Mutating a minibinder against a clostridial diphosphokinase

Our target was 2-amino-4-hydroxy-6-hydroxymethyldihydropteridine diphosphokinase from Clostridia: MPKAVIALGANMGSPREQLQMAVDSFNRLPGTKVVDCSRLYVTKPVGYDNQPDFLNCVLLVETKLSPETLLGAGLGMEAAVGRIRAVQNGPRTLDVDLLLYEGERRETEELDIPHPRMGERAFVLAPLSDLFPEGDALGYAFGDKLAALDRSGVDVCAQGLKIE

We began with this 91-residue minibinder: MRQAIVPFLVEVGGRKLLVVSLMTELEETDEFQGVNLVFDENDRMLEMNKFEFIVPRGSEDGKVLYMDFDGMNKEEAKELIKLTLKEARKV

Predicted starting complex, target first:
Amino acid sequence: MPKAVIALGANMGSPREQLQMAVDSFNRLPGTKVVDCSRLYVTKPVGYDNQPDFLNCVLLVETKLSPETLLGAGLGMEAAVGRIRAVQNGPRTLDVDLLLYEGERRETEELDIPHPRMGERAFVLAPLSDLFPEGDALGYAFGDKLAALDRSGVDVCAQGLKIE
Amino acid sequence: MRQAIVPFLVEVGGRKLLVVSLMTELEETDEFQGVNLVFDENDRMLEMNKFEFIVPRGSEDGKVLYMDFDGMNKEEAKELIKLTLKEARKV
Repeated sequence: MPKAVIALGANMGSPREQLQMAVDSFNRLPGTKVVDCSRLYVTKPVGYDNQPDFLNCVLLVETKLSPETLLGAGLGMEAAVGRIRAVQNGPRTLDVDLLLYEGERRETEELDIPHPRMGERAFVLAPLSDLFPEGDALGYAFGDKLAALDRSGVDVCAQGLKIE
Repeated sequence: MRQAIVPFLVEVGGRKLLVVSLMTELEETDEFQGVNLVFDENDRMLEMNKFEFIVPRGSEDGKVLYMDFDGMNKEEAKELIKLTLKEARKV
């Protein structure tokens, strides 16, 4: 089964619970299993006094689903968590990004694989290195990019989420 | 109030659908509310449609509260409610 790398972020309400709901949902998704989760990182928002800190992590999943179907599942989970906070058009509290999919590349309006901004984001590459300490994730070489990034404001906060 | 996100794949009315359902137990009225985020394989999962319903506890006879899914008739909507409840029971 192909592997995929998914980034999760949440910063409002109960962010750890929202991240755990996302992990549980990916495990319920047909043909899909979460096989690893990074530690949780706390990330300070840039330039905004009133925005809460983010919790971030990265998942490794095995899946039979296409990249597009997996993207749809992520978008659905974002929307579902948004409804928990009640009103439509409220601020999004869960981010689900498809970063990498083994053996696949996409450059379409709806989906880019590798994710076009992952190499610029310490809150993505730091947790990614928990899963791929050699600096290469599914053929995406990120070790040098991580070494060059400013990691201030991105700190390990907890062990990973429960994946069983 | 208890909530769960329940994703599943189904076929309804000849459509292959990815459904991500937020199921909520409404303790005050003894009902379940479902918010289904629905993607259709025929449009390459590009558009997310919403389908909301409510059902009394212990019933399969639910009421559609909102639907922006073109072409789904009343019988197909009832079928989707039953399938959603079936999947939610696994959680």

The site was largely helical, taking in the target's M21, S25 and R28, the stretch from E68 to V81, and nearby loops. The binder laid four strands across it. Every structure and outcome here came from computer prediction, and none was confirmed by experiment. Each mutant was made from, and compared with, the best design so far, which we'll call the baseline.

1. We start with E52Y, which ranked far worse. On the binder's fourth strand, E52 had formed a salt bridge with target R83. With tyrosine, the model could not place the binder reliably, perhaps because a neutral ring could not replace that charge pairing.

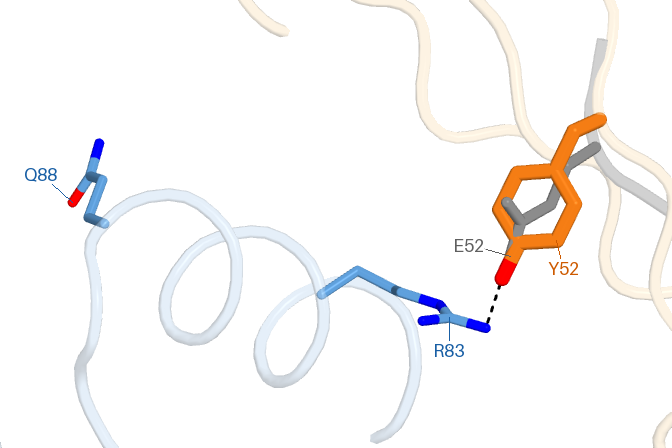
E52Y beside target R83 and Q88, with the old side chain gray, the new one orange and target residues blue. In every panel, a dashed line is a polar contact in that particular model; only those that persist from model to model count as bonds in the text.

2. K50P was predicted to weaken binding greatly. K50, also on the fourth strand, had sat near the like charge of target R83. Proline removed that charge, yet no dependable complex emerged. Lacking a backbone NH, it may have disrupted the strand.

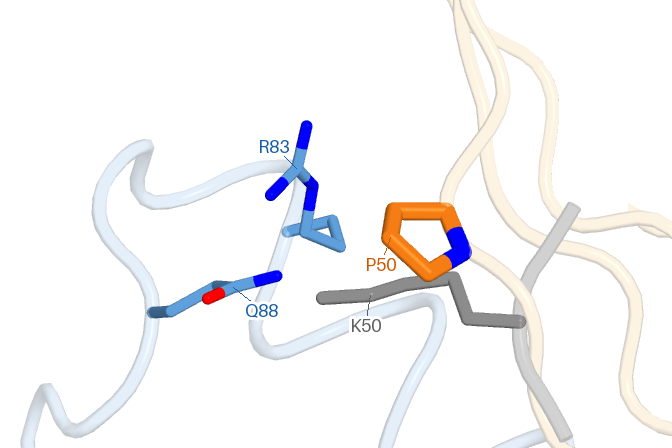
K50P overlaid on the earlier pose, with target R83 and Q88.

3. With F39Y, the modelled interaction got much weaker. The third strand's F39 had rested against target G72, L75 and G76. The mutant's placement was uncertain; plausibly this nonpolar patch offered the added hydroxyl neither room nor a partner.

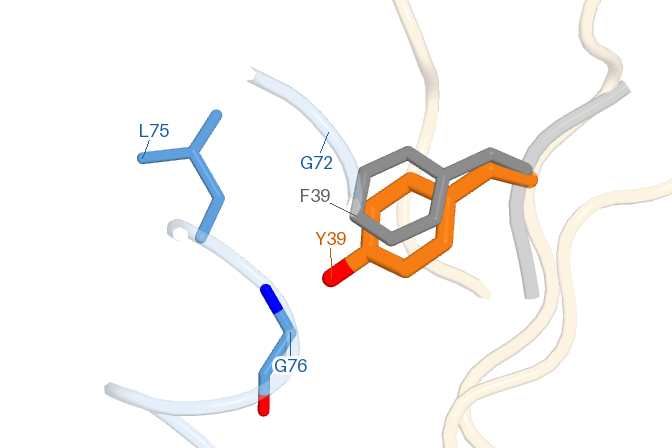
F39Y with target G72, L75 and G76.

4. E52D ranked far worse. Aspartate kept the salt bridge to target R83, but the binder shifted, and its M45 lost contact with target E68 and T69. Taken with the tyrosine result, this suggested that reach mattered as well as charge.

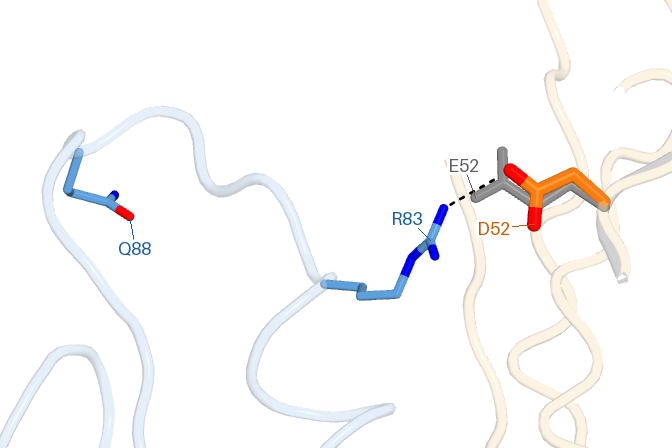
E52D with target R83 and Q88.

5. The mutant combining L37M, M48I and E52W was much less likely to bind, by the model. On the third strand, L37 had covered target G76, A79 and A80; on the fourth, M48 had met A79. No clear arrangement was found. Losing the E52 salt bridge was one possible cause among these changes.

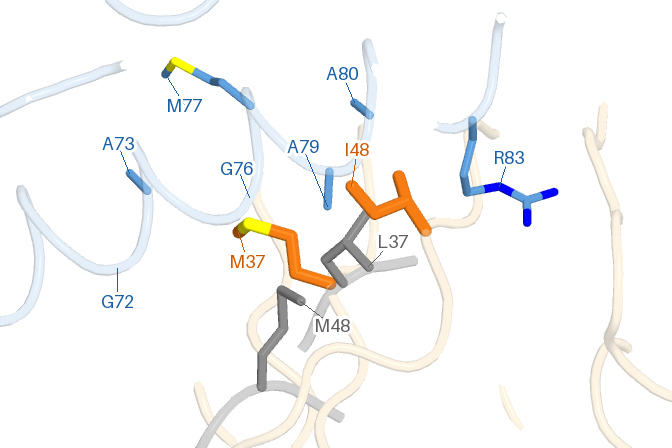
L37M and M48I, with target residues including G76, A79 and A80.

6. Next came L37F, F39L and A77V, together expected to give a far weaker binder. The first two reshaped side chains lying against the target helix from G72 to A80, while A77, in the binder's own helix, had no consistent contact. Without a trustworthy complex, we could not apportion blame.

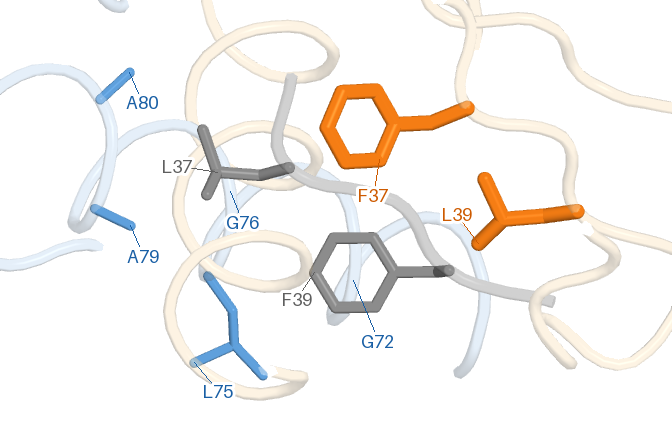
L37F and F39L overlaid on the earlier pose, with target G72, L75, G76, A79 and A80.

7. M45I ranked better and became the baseline. This loop methionine had leaned on target E68 and T69, whereas isoleucine only grazed E68, G72 and L75. But look at the neighbors: binder D43 gained a hydrogen bond to target S66, and binder F39 reached target T69. Binder L37 traded target G76 and A79 for G72, and binder L22 let go of target R83. The shorter, branched side chain may have helped indirectly, by letting the loop settle differently.

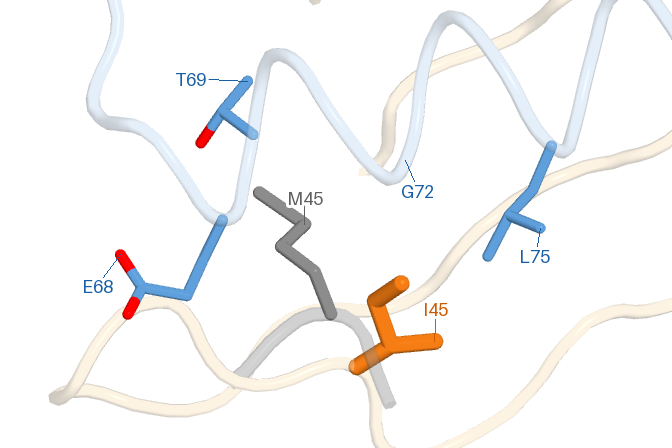
M45I with target E68, T69, G72 and L75.

8. I5S, L9V and D43Y made the modelled interaction far weaker, and the binder sat differently. On the first strand, S5 hydrogen-bonded to target S25 and kept the backbone bond to R28, but lost isoleucine's contact with M21. Binder V9 no longer held target P30, and binder Y43 exchanged the bond to target S66 for packing against P30 and L65. The new contacts apparently did not repay the losses.

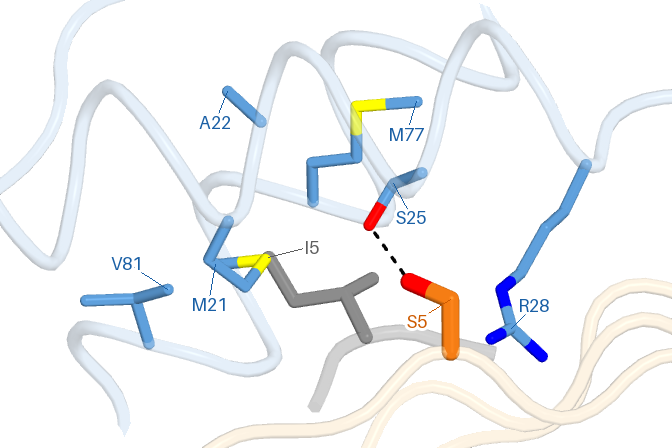
I5S, with target residues including M21, S25 and R28.

9. V91Q ranked far worse. The binder's last residue had lain against target R28, and glutamine left the docking unresolved. An arginine has a nonpolar stem, which a polar amide may have suited poorly.

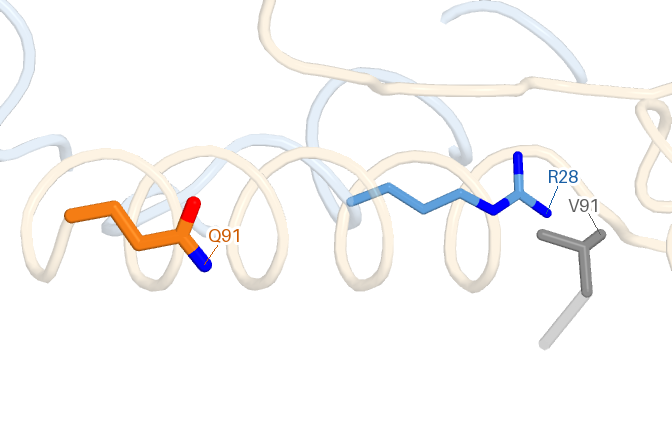
V91Q overlaid on the earlier pose, with target R28.

10. At the same position, V91I was predicted to weaken binding sharply. Isoleucine still met target R28. Elsewhere, binder L37 moved from target G72 back to G76, A79 and A80, and binder F39 lost target T69. Those rearrangements did not clearly explain so large a drop.

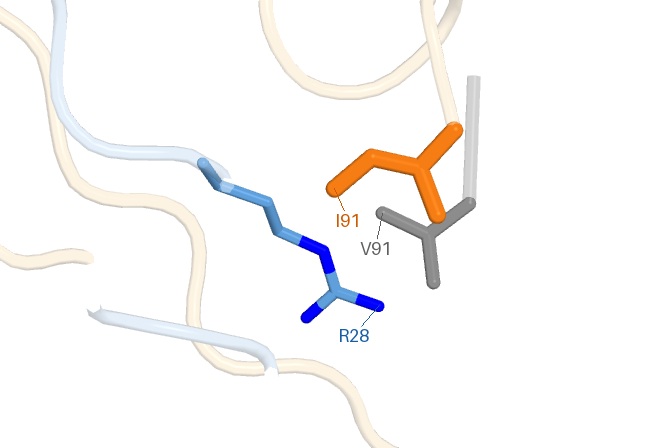
V91I with target R28.

11. With K16S, L18K and L22Q, the model found binding much less likely. All three sat on the second strand, where K16 had brushed target T69, L18 had pressed on target A73, and L22 had skimmed target M21 and A80. No reliable pose remained, possibly because charged and polar groups were costly to bury where the leucines had been.

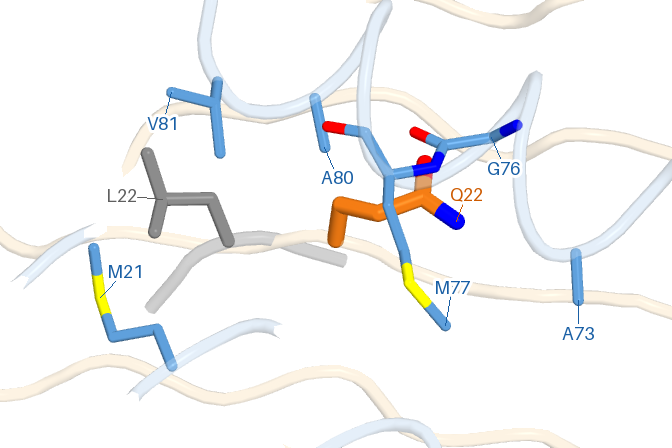
L22Q overlaid on the earlier pose, with target residues including M21 and A80.

12. L9R was expected to be a far weaker binder. Leucine had made a nonpolar contact with target P30, and with arginine the binder's position became uncertain. A long, charged side chain probably made a poor partner for that proline ring.

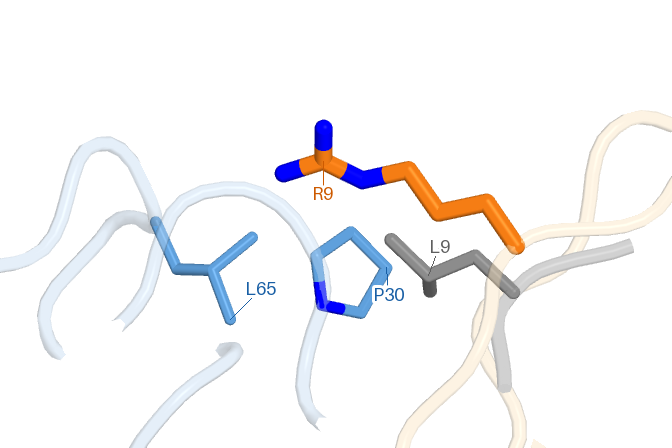
L9R overlaid on the earlier pose, with target P30 and L65.

13. M48K ranked much worse. In this baseline, M48 made only glancing contact with target L75, yet lysine left no convincing complex. So light a contact hardly explained the result, though a charge beside that leucine may have been unwelcome.

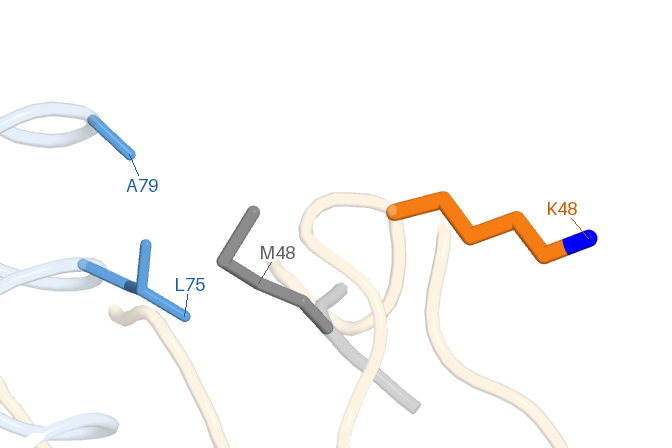
M48K overlaid on the earlier pose, with target L75 and A79.

14. A4Y, D43H and I45V were together predicted to weaken binding greatly. On the first strand, Y4 merely brushed target M21 and R28, as alanine had. In the loop, H43 hydrogen-bonded to target T69 instead of S66, and V45 moved onto target E110. Binder L22, L37 and F39 also changed contacts. Disturbing the loop may have been costly, but no mutation was isolated.

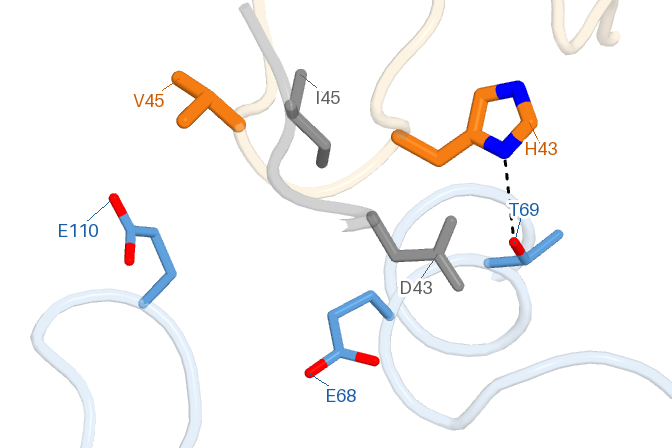
D43H and I45V, with the old binder overlaid on the new pose, beside target E68, T69 and E110.

15. For L18R, G34L and L37Y, the modelled interaction got far weaker. Binder L18 and L37 had covered target A73 and G72 respectively, and G34, on the third strand, had just reached target R83. The model settled on no firm placement. All three replacements were larger, so crowding was a reasonable suspicion.

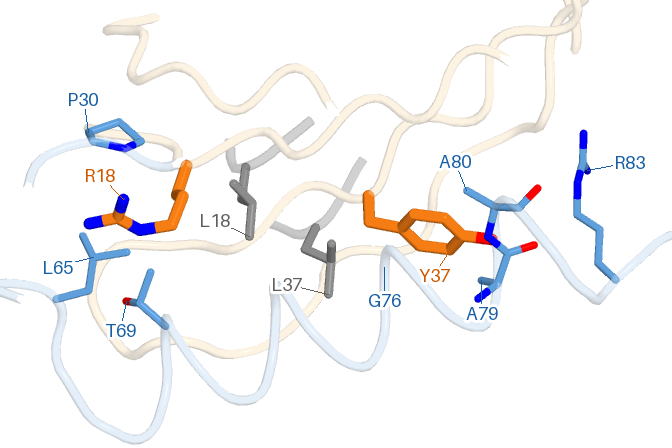
L18R and L37Y overlaid on the earlier pose, with target residues including T69, G76 and A80.

16. P7K, L9V and D43K ranked far worse. The first strand's P7 had nestled against target S25, R28 and L29, while binder L9 had met target P30 and binder D43 had bonded to target S66. The docking became unclear, perhaps because the mutations disturbed both the strand's packing and the loop's hydrogen bond.

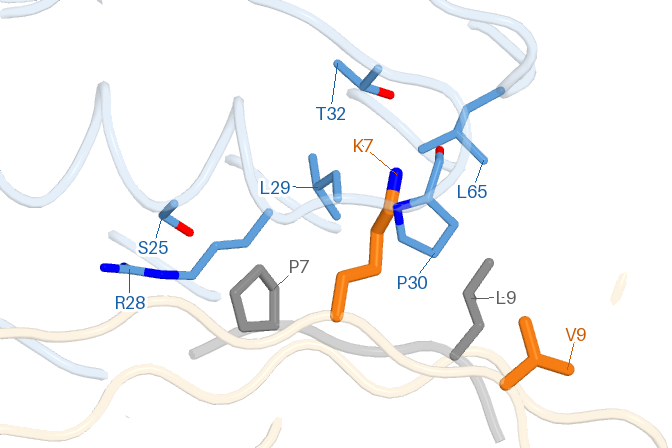
P7K and L9V overlaid on the earlier pose, with target residues including S25, R28, L29 and P30.

17. F8L, F39L and V91I were predicted to strengthen binding, and all three entered the baseline. Position 8, on the first strand, had no consistent target contact before or after. L39 touched target T69 more lightly than phenylalanine had, I91 stayed on target R28, and binder L22 gained packing against target M21. Remember that V91I alone had ranked far worse, as had an earlier combination containing F39L. Context evidently mattered, though the contacts did not show how.

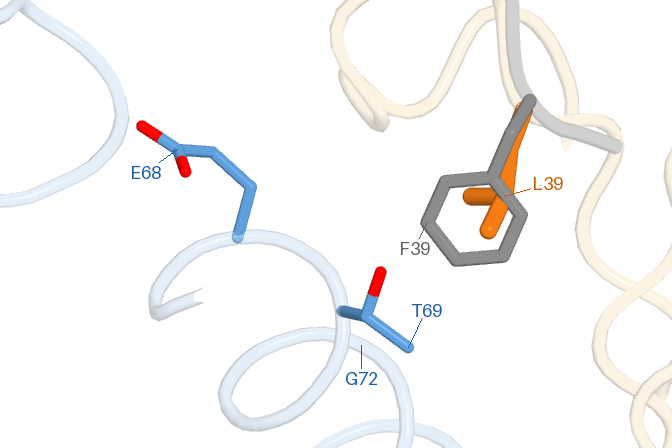
F39L with target E68, T69 and G72.

18. D43K was far less likely to bind, by the model. By now D43 hydrogen-bonded to both S66 and T69 of the target, whereas lysine only grazed those residues and E68. The binder shifted, its L22 leaving target M21 and its K50 moving away from target R83. Lysine's side chain could not accept hydrogen bonds from the two hydroxyls, which probably loosened the loop.

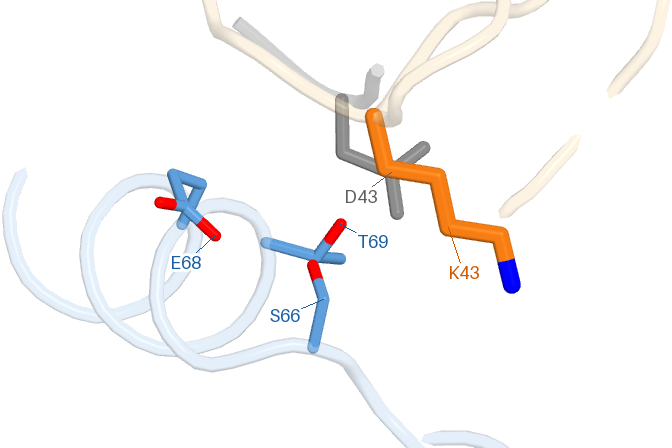
D43K with target S66, E68 and T69.

The best design was therefore mutant 17, carrying F8L, F39L, M45I and V91I. It ranked far better than the start, with a confidently predicted interface: MRQAIVPLLVEVGGRKLLVVSLMTELEETDEFQGVNLVLDENDRILEMNKFEFIVPRGSEDGKVLYMDFDGMNKEEAKELIKLTLKEARKI

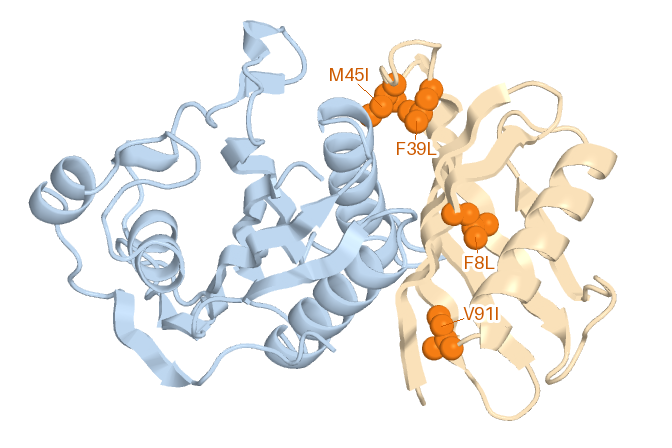
The final complex, with the target pale blue, the binder pale orange and side chains that differ from the start as orange spheres.

So what does this target want? The predictions favored a nonpolar face of modestly sized side chains. Binder I5, P7 and L9 covered the target's M21, S25 and R28 to P30, while binder L18, V20, L22, V35 and L37 lay along the glycine- and alanine-rich helix from G72 to A80. Isoleucine was preferred to methionine at binder position 45, while L8, L39 and I91 were supported only as a set.

Around that face, the predictions favored aspartate at 43, for target S66 and T69, and glutamate at 52, although its early salt bridge was not among the final contacts. Binder Q33 bonded to the target backbone and binder R44 paired with target E110, but neither was tested. The things to avoid, by the model, were new positive charges at 9, 43 or 48, proline at 50, tyrosine at 39 and glutamine at 91. Polar or bulkier replacements for the central leucines also fared poorly, though only ever tried in combinations.